Engineer: The target is a Rieske family iron-sulfur cluster-binding protein from Cyanophyceae, with this sequence: MYNNRRGFLRWLALGLGSLVGWLPGFARRRFALAQGTASGSKASEPEFVKVATLADLKDGPFKVENAFGKNTATLWLVGDPQKEDSLLALDAACPHAGCDVNWRGENFVCPCHGSAFAADGSRTRGPANADLAIYKVKVEKGEIFVAKAS

The starting nanobody, numbered sequentially along its chain, is: EVQLLESGGGEVQPGGSLRLSCAASGFDIGISLMSWYRQAPGKQREWVSYIDGKGETRYAESVKGRFTISRDNAKNTLYLQMSSLRAEDTAVYYCAKGFMFLGHPTWELRVSVWGQGTLVTVKP

Analyst: All structures and binding outcomes here are predictions from a modelled interface, not measurements.

Engineer: What does H104→D in the binder's CDR3 do?

Analyst: It gives a predicted loss. H104 has no steady contact with the target, and the aspartate mutant cannot be placed reliably, so the contacts do not explain this result.

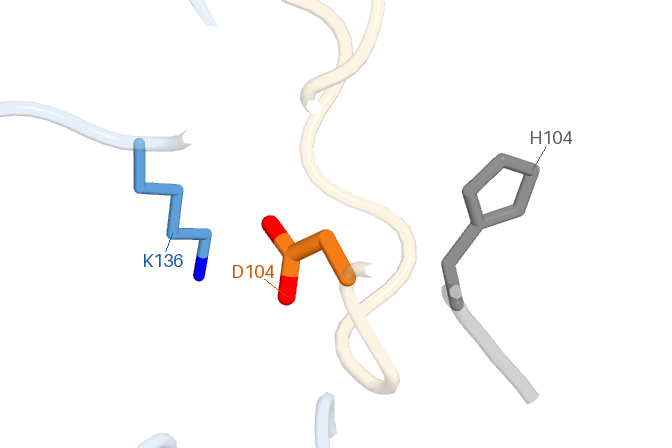
H104→D overlaid on the earlier pose near target K136, with the old side chain in gray, the new one in orange and target residues in blue. Dashes in these pictures mark polar contacts in a single prediction; the text goes by what most predictions agree on, which may be fewer bonds.

Engineer: And K97→N, in the same loop?

Analyst: That is predicted to destabilize the complex. Binder K97 hydrogen-bonds to target S122 and forms a salt bridge with target D131, whereas the mutant has no dependable binding mode. Asparagine is shorter and neutral, so losing the charge pair is a likely cause.

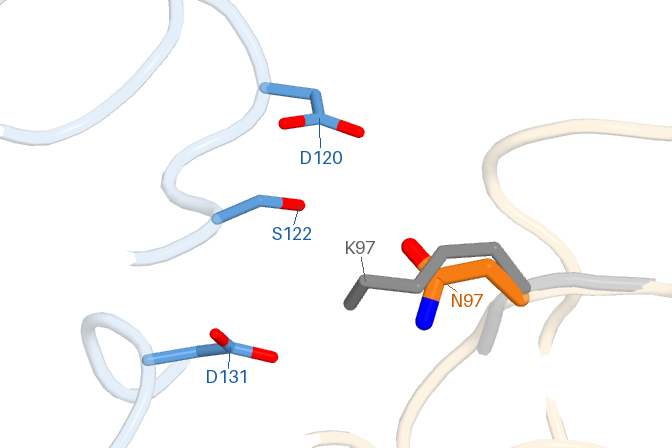
K97→N overlaid on the earlier pose, with target D120, S122 and D131.

Engineer: How do the CDR3 mutations F101→R and W107→V fare together?

Analyst: The pair is a predicted loss. F101 rests against target I134, Y135 and K136, while W107 has no consistent partner. The mutant's placement is uncertain. Arginine may be a poor substitute for a ring beside the positive K136, but neither mutation is tested alone.

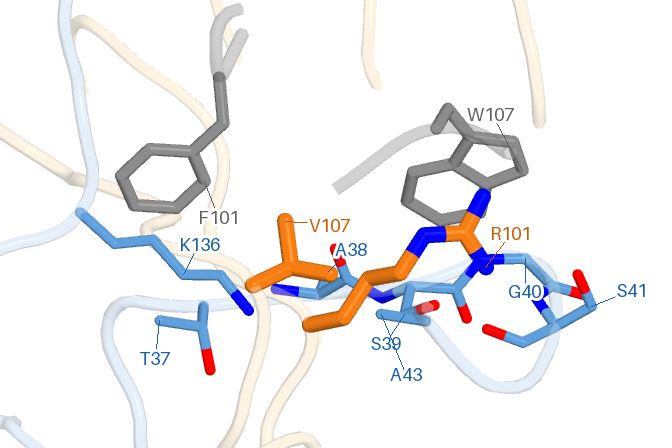
F101→R and W107→V overlaid on the earlier pose, with target T37 to S41, A43 and K136.

Engineer: What about F101→L by itself?

Analyst: Predicted binding weakens, and no clear arrangement emerges for the complex. Leucine is still hydrophobic, which suggests that the target patch from I134 to K136 prefers the broad, flat face of an aromatic ring.

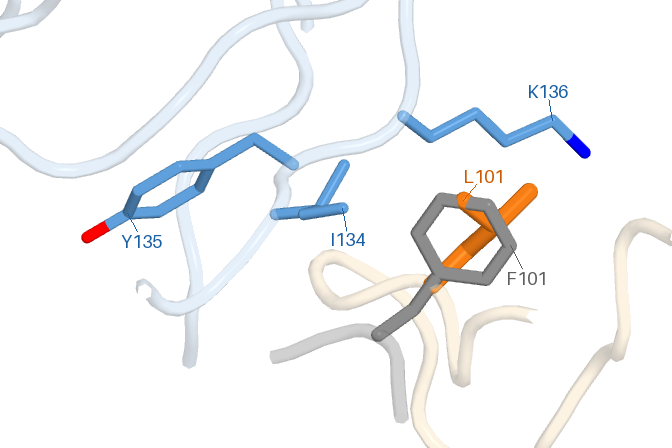
F101→L beside target I134, Y135 and K136.

Engineer: What happens with S112→F in CDR3?

Analyst: It is predicted to destabilize the complex. S112 only grazes target L88 and D120, and the phenylalanine's contacts cannot be assigned. A bulky nonpolar ring may fit poorly next to that aspartate.

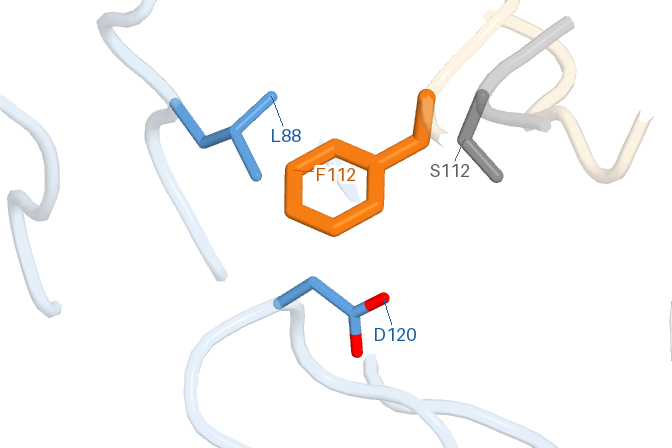
S112→F beside target L88 and D120.

Engineer: Suppose F101→L is paired with G103→Y, also in CDR3.

Analyst: The result is a predicted loss, with no trustworthy model of the bound mutant. Beforehand, the F101 ring lies on target I134 to K136, and the G103 backbone hydrogen-bonds to target S150. Since F101→L is unfavorable alone, all this shows about the tyrosine is that it fails to rescue it.

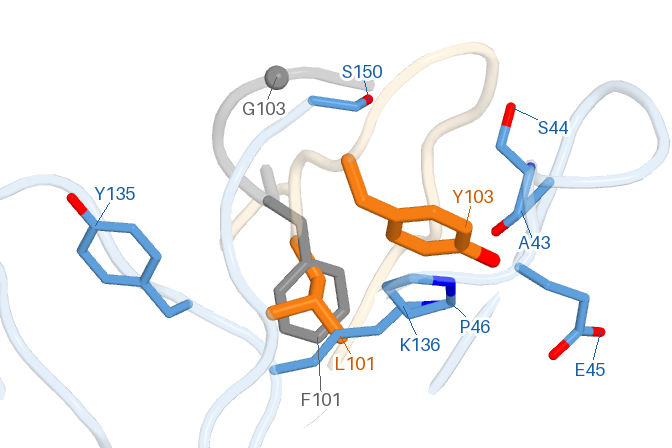
F101→L and G103→Y overlaid on the earlier pose, with target A43 to P46, Y135, K136 and S150.

Engineer: How does T106→R in CDR3 compare?

Analyst: It is another predicted loss, so the starting sequence remains the best design so far. T106 has no lasting hold on the target here and the arginine's position is unresolved, leaving the cause unclear.

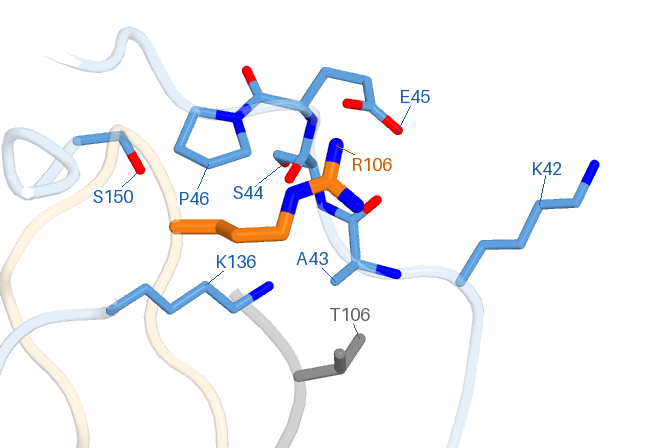
T106→R overlaid on the earlier pose, with target K42 to P46, K136 and S150.

Engineer: Over in CDR1, what does D28→T do?

Analyst: It brings a predicted gain and is carried forward. D28 meets target R123 through a salt bridge and a hydrogen bond between backbones. T28 hydrogen-bonds to the same arginine without the charge pair, and the binder shifts on the target. Giving up a salt bridge would not usually help, so the benefit may come from that repositioning.

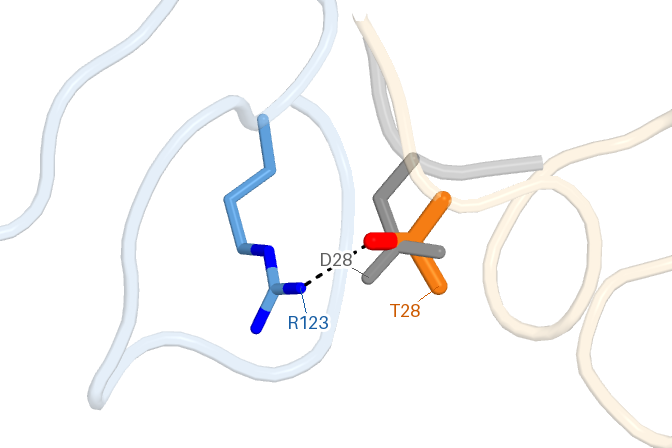
D28→T beside target R123.

Engineer: With T28 in place, what is the effect of T106→Y?

Analyst: A large predicted loss. In the shifted complex, T106 touches target S41 and hydrogen-bonds to it, while the tyrosine mutant finds no convincing fit. In this setting, the swap may remove a small polar contact without making up for it.

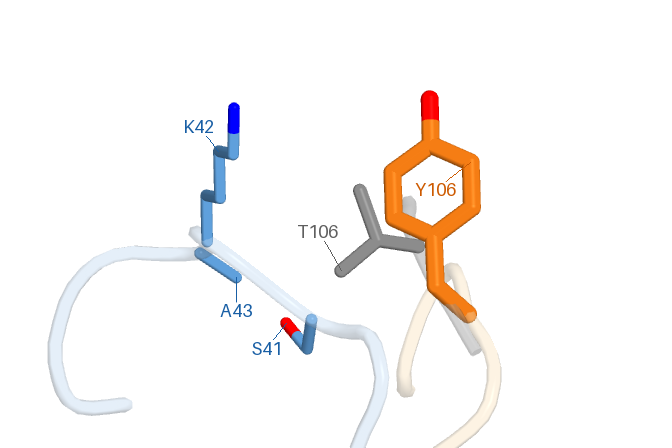
T106→Y overlaid on the earlier pose, with target S41, K42 and A43.

Engineer: And H104→D combined with T106→N?

Analyst: They are predicted to destabilize the complex strongly. In the best design so far, H104 brushes target P46 and K136, and T106 bonds to target S41. The mutant's contacts are uncertain. Disturbing the S41 bond could contribute, but H104→D is already unfavorable in the starting design, so the blame cannot be divided.

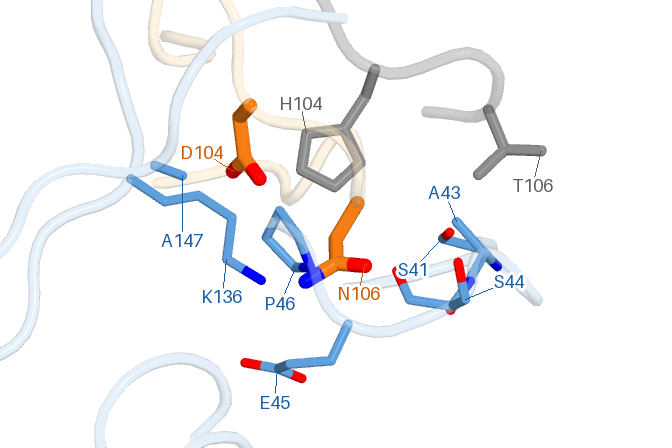
H104→D and T106→N overlaid on the earlier pose, with target residues including S41, P46 and K136.

Engineer: What comes of E108→Y in CDR3?

Analyst: Predicted binding drops sharply. E108 lies against target S39 and forms a salt bridge with target K136. The mutant has no well-defined placement, but a neutral tyrosine cannot supply that charge pair, which probably accounts for much of the loss.

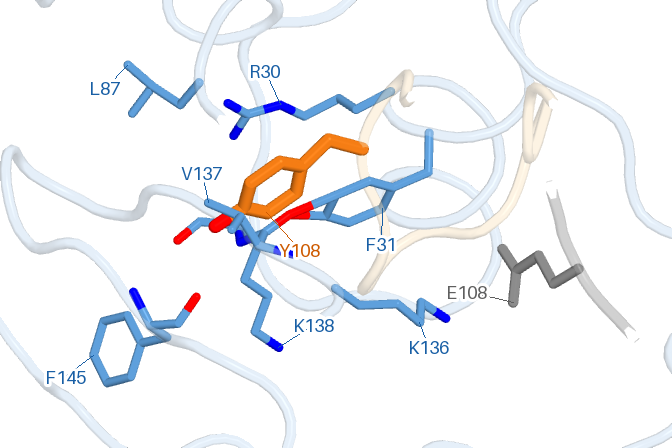
E108→Y overlaid on the earlier pose, with target residues including L87, K136 and K138.

Engineer: How about G103→R with L109→N, both in CDR3?

Analyst: This mutant shows a large predicted loss and cannot be positioned with confidence. G103 bonds through its backbone to target S150, while L109 has no regular target contact. Replacing the flexible glycine might strain the loop, though the leucine change could matter too.

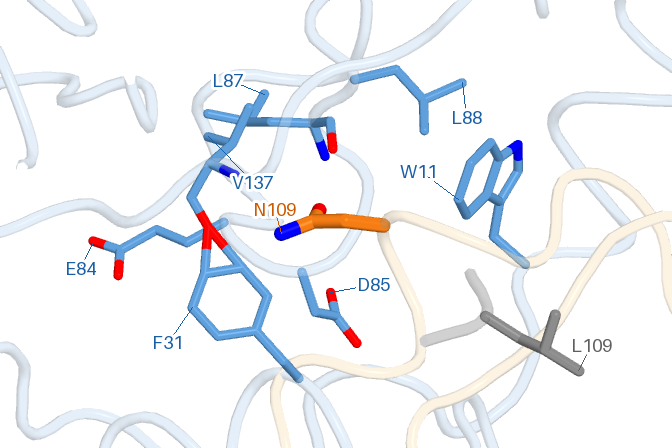
L109→N overlaid on the earlier pose, with target residues including D85, L87 and L88.

Engineer: What does F101→Y give?

Analyst: It is predicted to stabilize the complex, and it joins T28 in the best design so far. Y101 covers the same target residues as phenylalanine: I134, Y135 and K136. The binder shifts, and its framework residue Y37 now touches target G36 and hydrogen-bonds to its backbone. Keeping the ring probably preserves the packing. The added hydroxyl has no evident bonding partner, so the gain may be indirect.

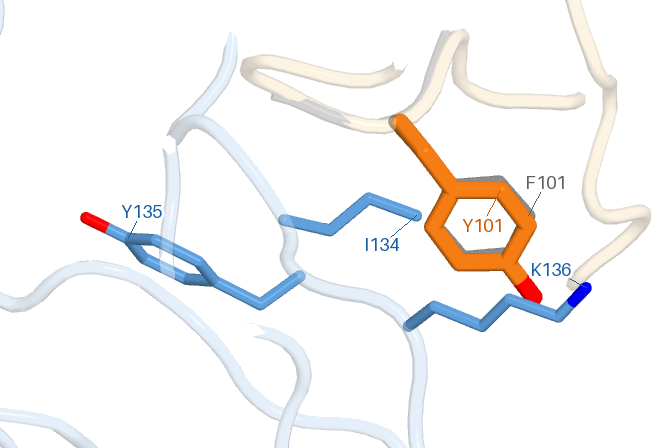
F101→Y beside target I134, Y135 and K136.

Engineer: On that design, what about T106→Y together with V111→S in CDR3?

Analyst: They produce a large predicted gain, and both are kept. T106 contacts target S41 and K42 and bonds to the S41 backbone, whereas Y106 spreads across target S39, K42 and P46. S111 keeps valine's contact with target G36 and adds a hydrogen bond between their backbones.

The binder moves again. Its R45 bonds to the backbone of target A34, its G103 gains a backbone-to-backbone bond with target S150, and its H104 settles against target K136. In exchange, binder Y37 loses its bond to G36, and binder R110 leaves target I134.

T106→Y alone is a large predicted loss on the earlier design, so its effect seems to depend on S111, Y101 or the altered geometry. Neither mutation in this pair can take sole credit.

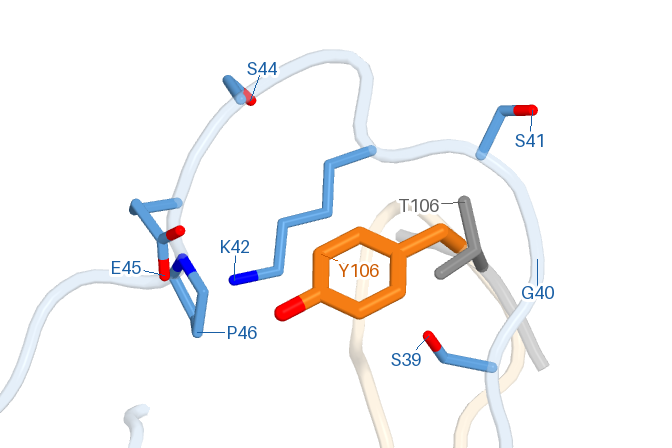
T106→Y beside target residues including S39, S41, K42 and P46.

Engineer: And Y101→N?

Analyst: That is predicted to destabilize the complex severely, so tyrosine stays. Y101 lies along target I134 to K136, while the asparagine mutant has no reliable bound arrangement. A small polar side chain probably cannot cover that patch, consistent with the preference for a ring here.

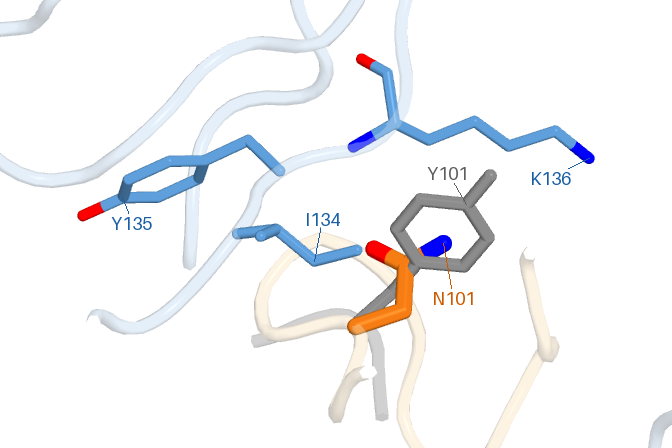
Y101→N overlaid on the earlier pose, with target I134, Y135 and K136.

Engineer: Which design ranks highest overall?

Analyst: The one carrying D28→T, F101→Y, T106→Y and V111→S. It shows a large predicted gain over the start, and its interface is modelled with confidence. Its sequence is: EVQLLESGGGEVQPGGSLRLSCAASGFTIGISLMSWYRQAPGKQREWVSYIDGKGETRYAESVKGRFTISRDNAKNTLYLQMSSLRAEDTAVYYCAKGFMYLGHPYWELRSSVWGQGTLVTVKP

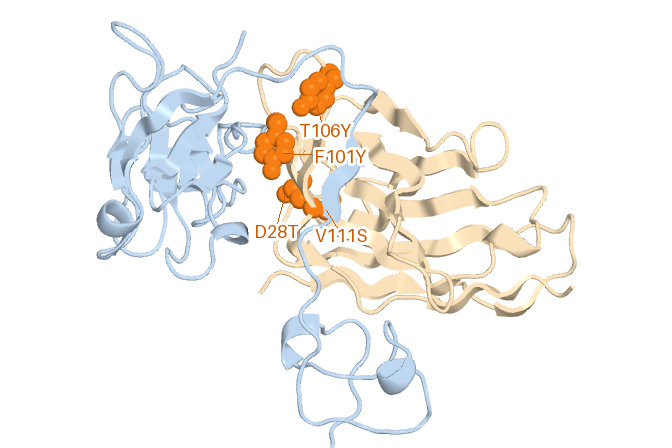
The whole final complex, with the target in pale blue, the binder in pale orange and the side chains that differ from the start as orange spheres.

Engineer: What does this target want from a binder?

Analyst: The predictions favor an interface carried mainly by CDR3. Binder position 101 calls for an aromatic ring against target I134 to K136, with tyrosine ahead of phenylalanine. Complementary charges are also favored, with binder K97 facing target D131 and binder E108 facing target K136. In CDR1, threonine is preferred to aspartate at 28, beside target R123.

Binder Y106 and S111 are favored as a pair alongside Y101. In that design, binder W107, L109 and S111 form backbone hydrogen bonds with target G40, A38 and G36, respectively. Binder I31, F99, L102 and R110 also contact the target, though no mutant tests them.

The predictions argue against leucine or asparagine at 101, the charge-removing K97→N and E108→Y, aspartate at 104 and phenylalanine at 112. Glycine is the cautious choice at 103, although its replacements appear only in double mutants. Changes at 106 are best judged together with the surrounding loop, since the same tyrosine appears in both a large predicted loss and a large predicted gain.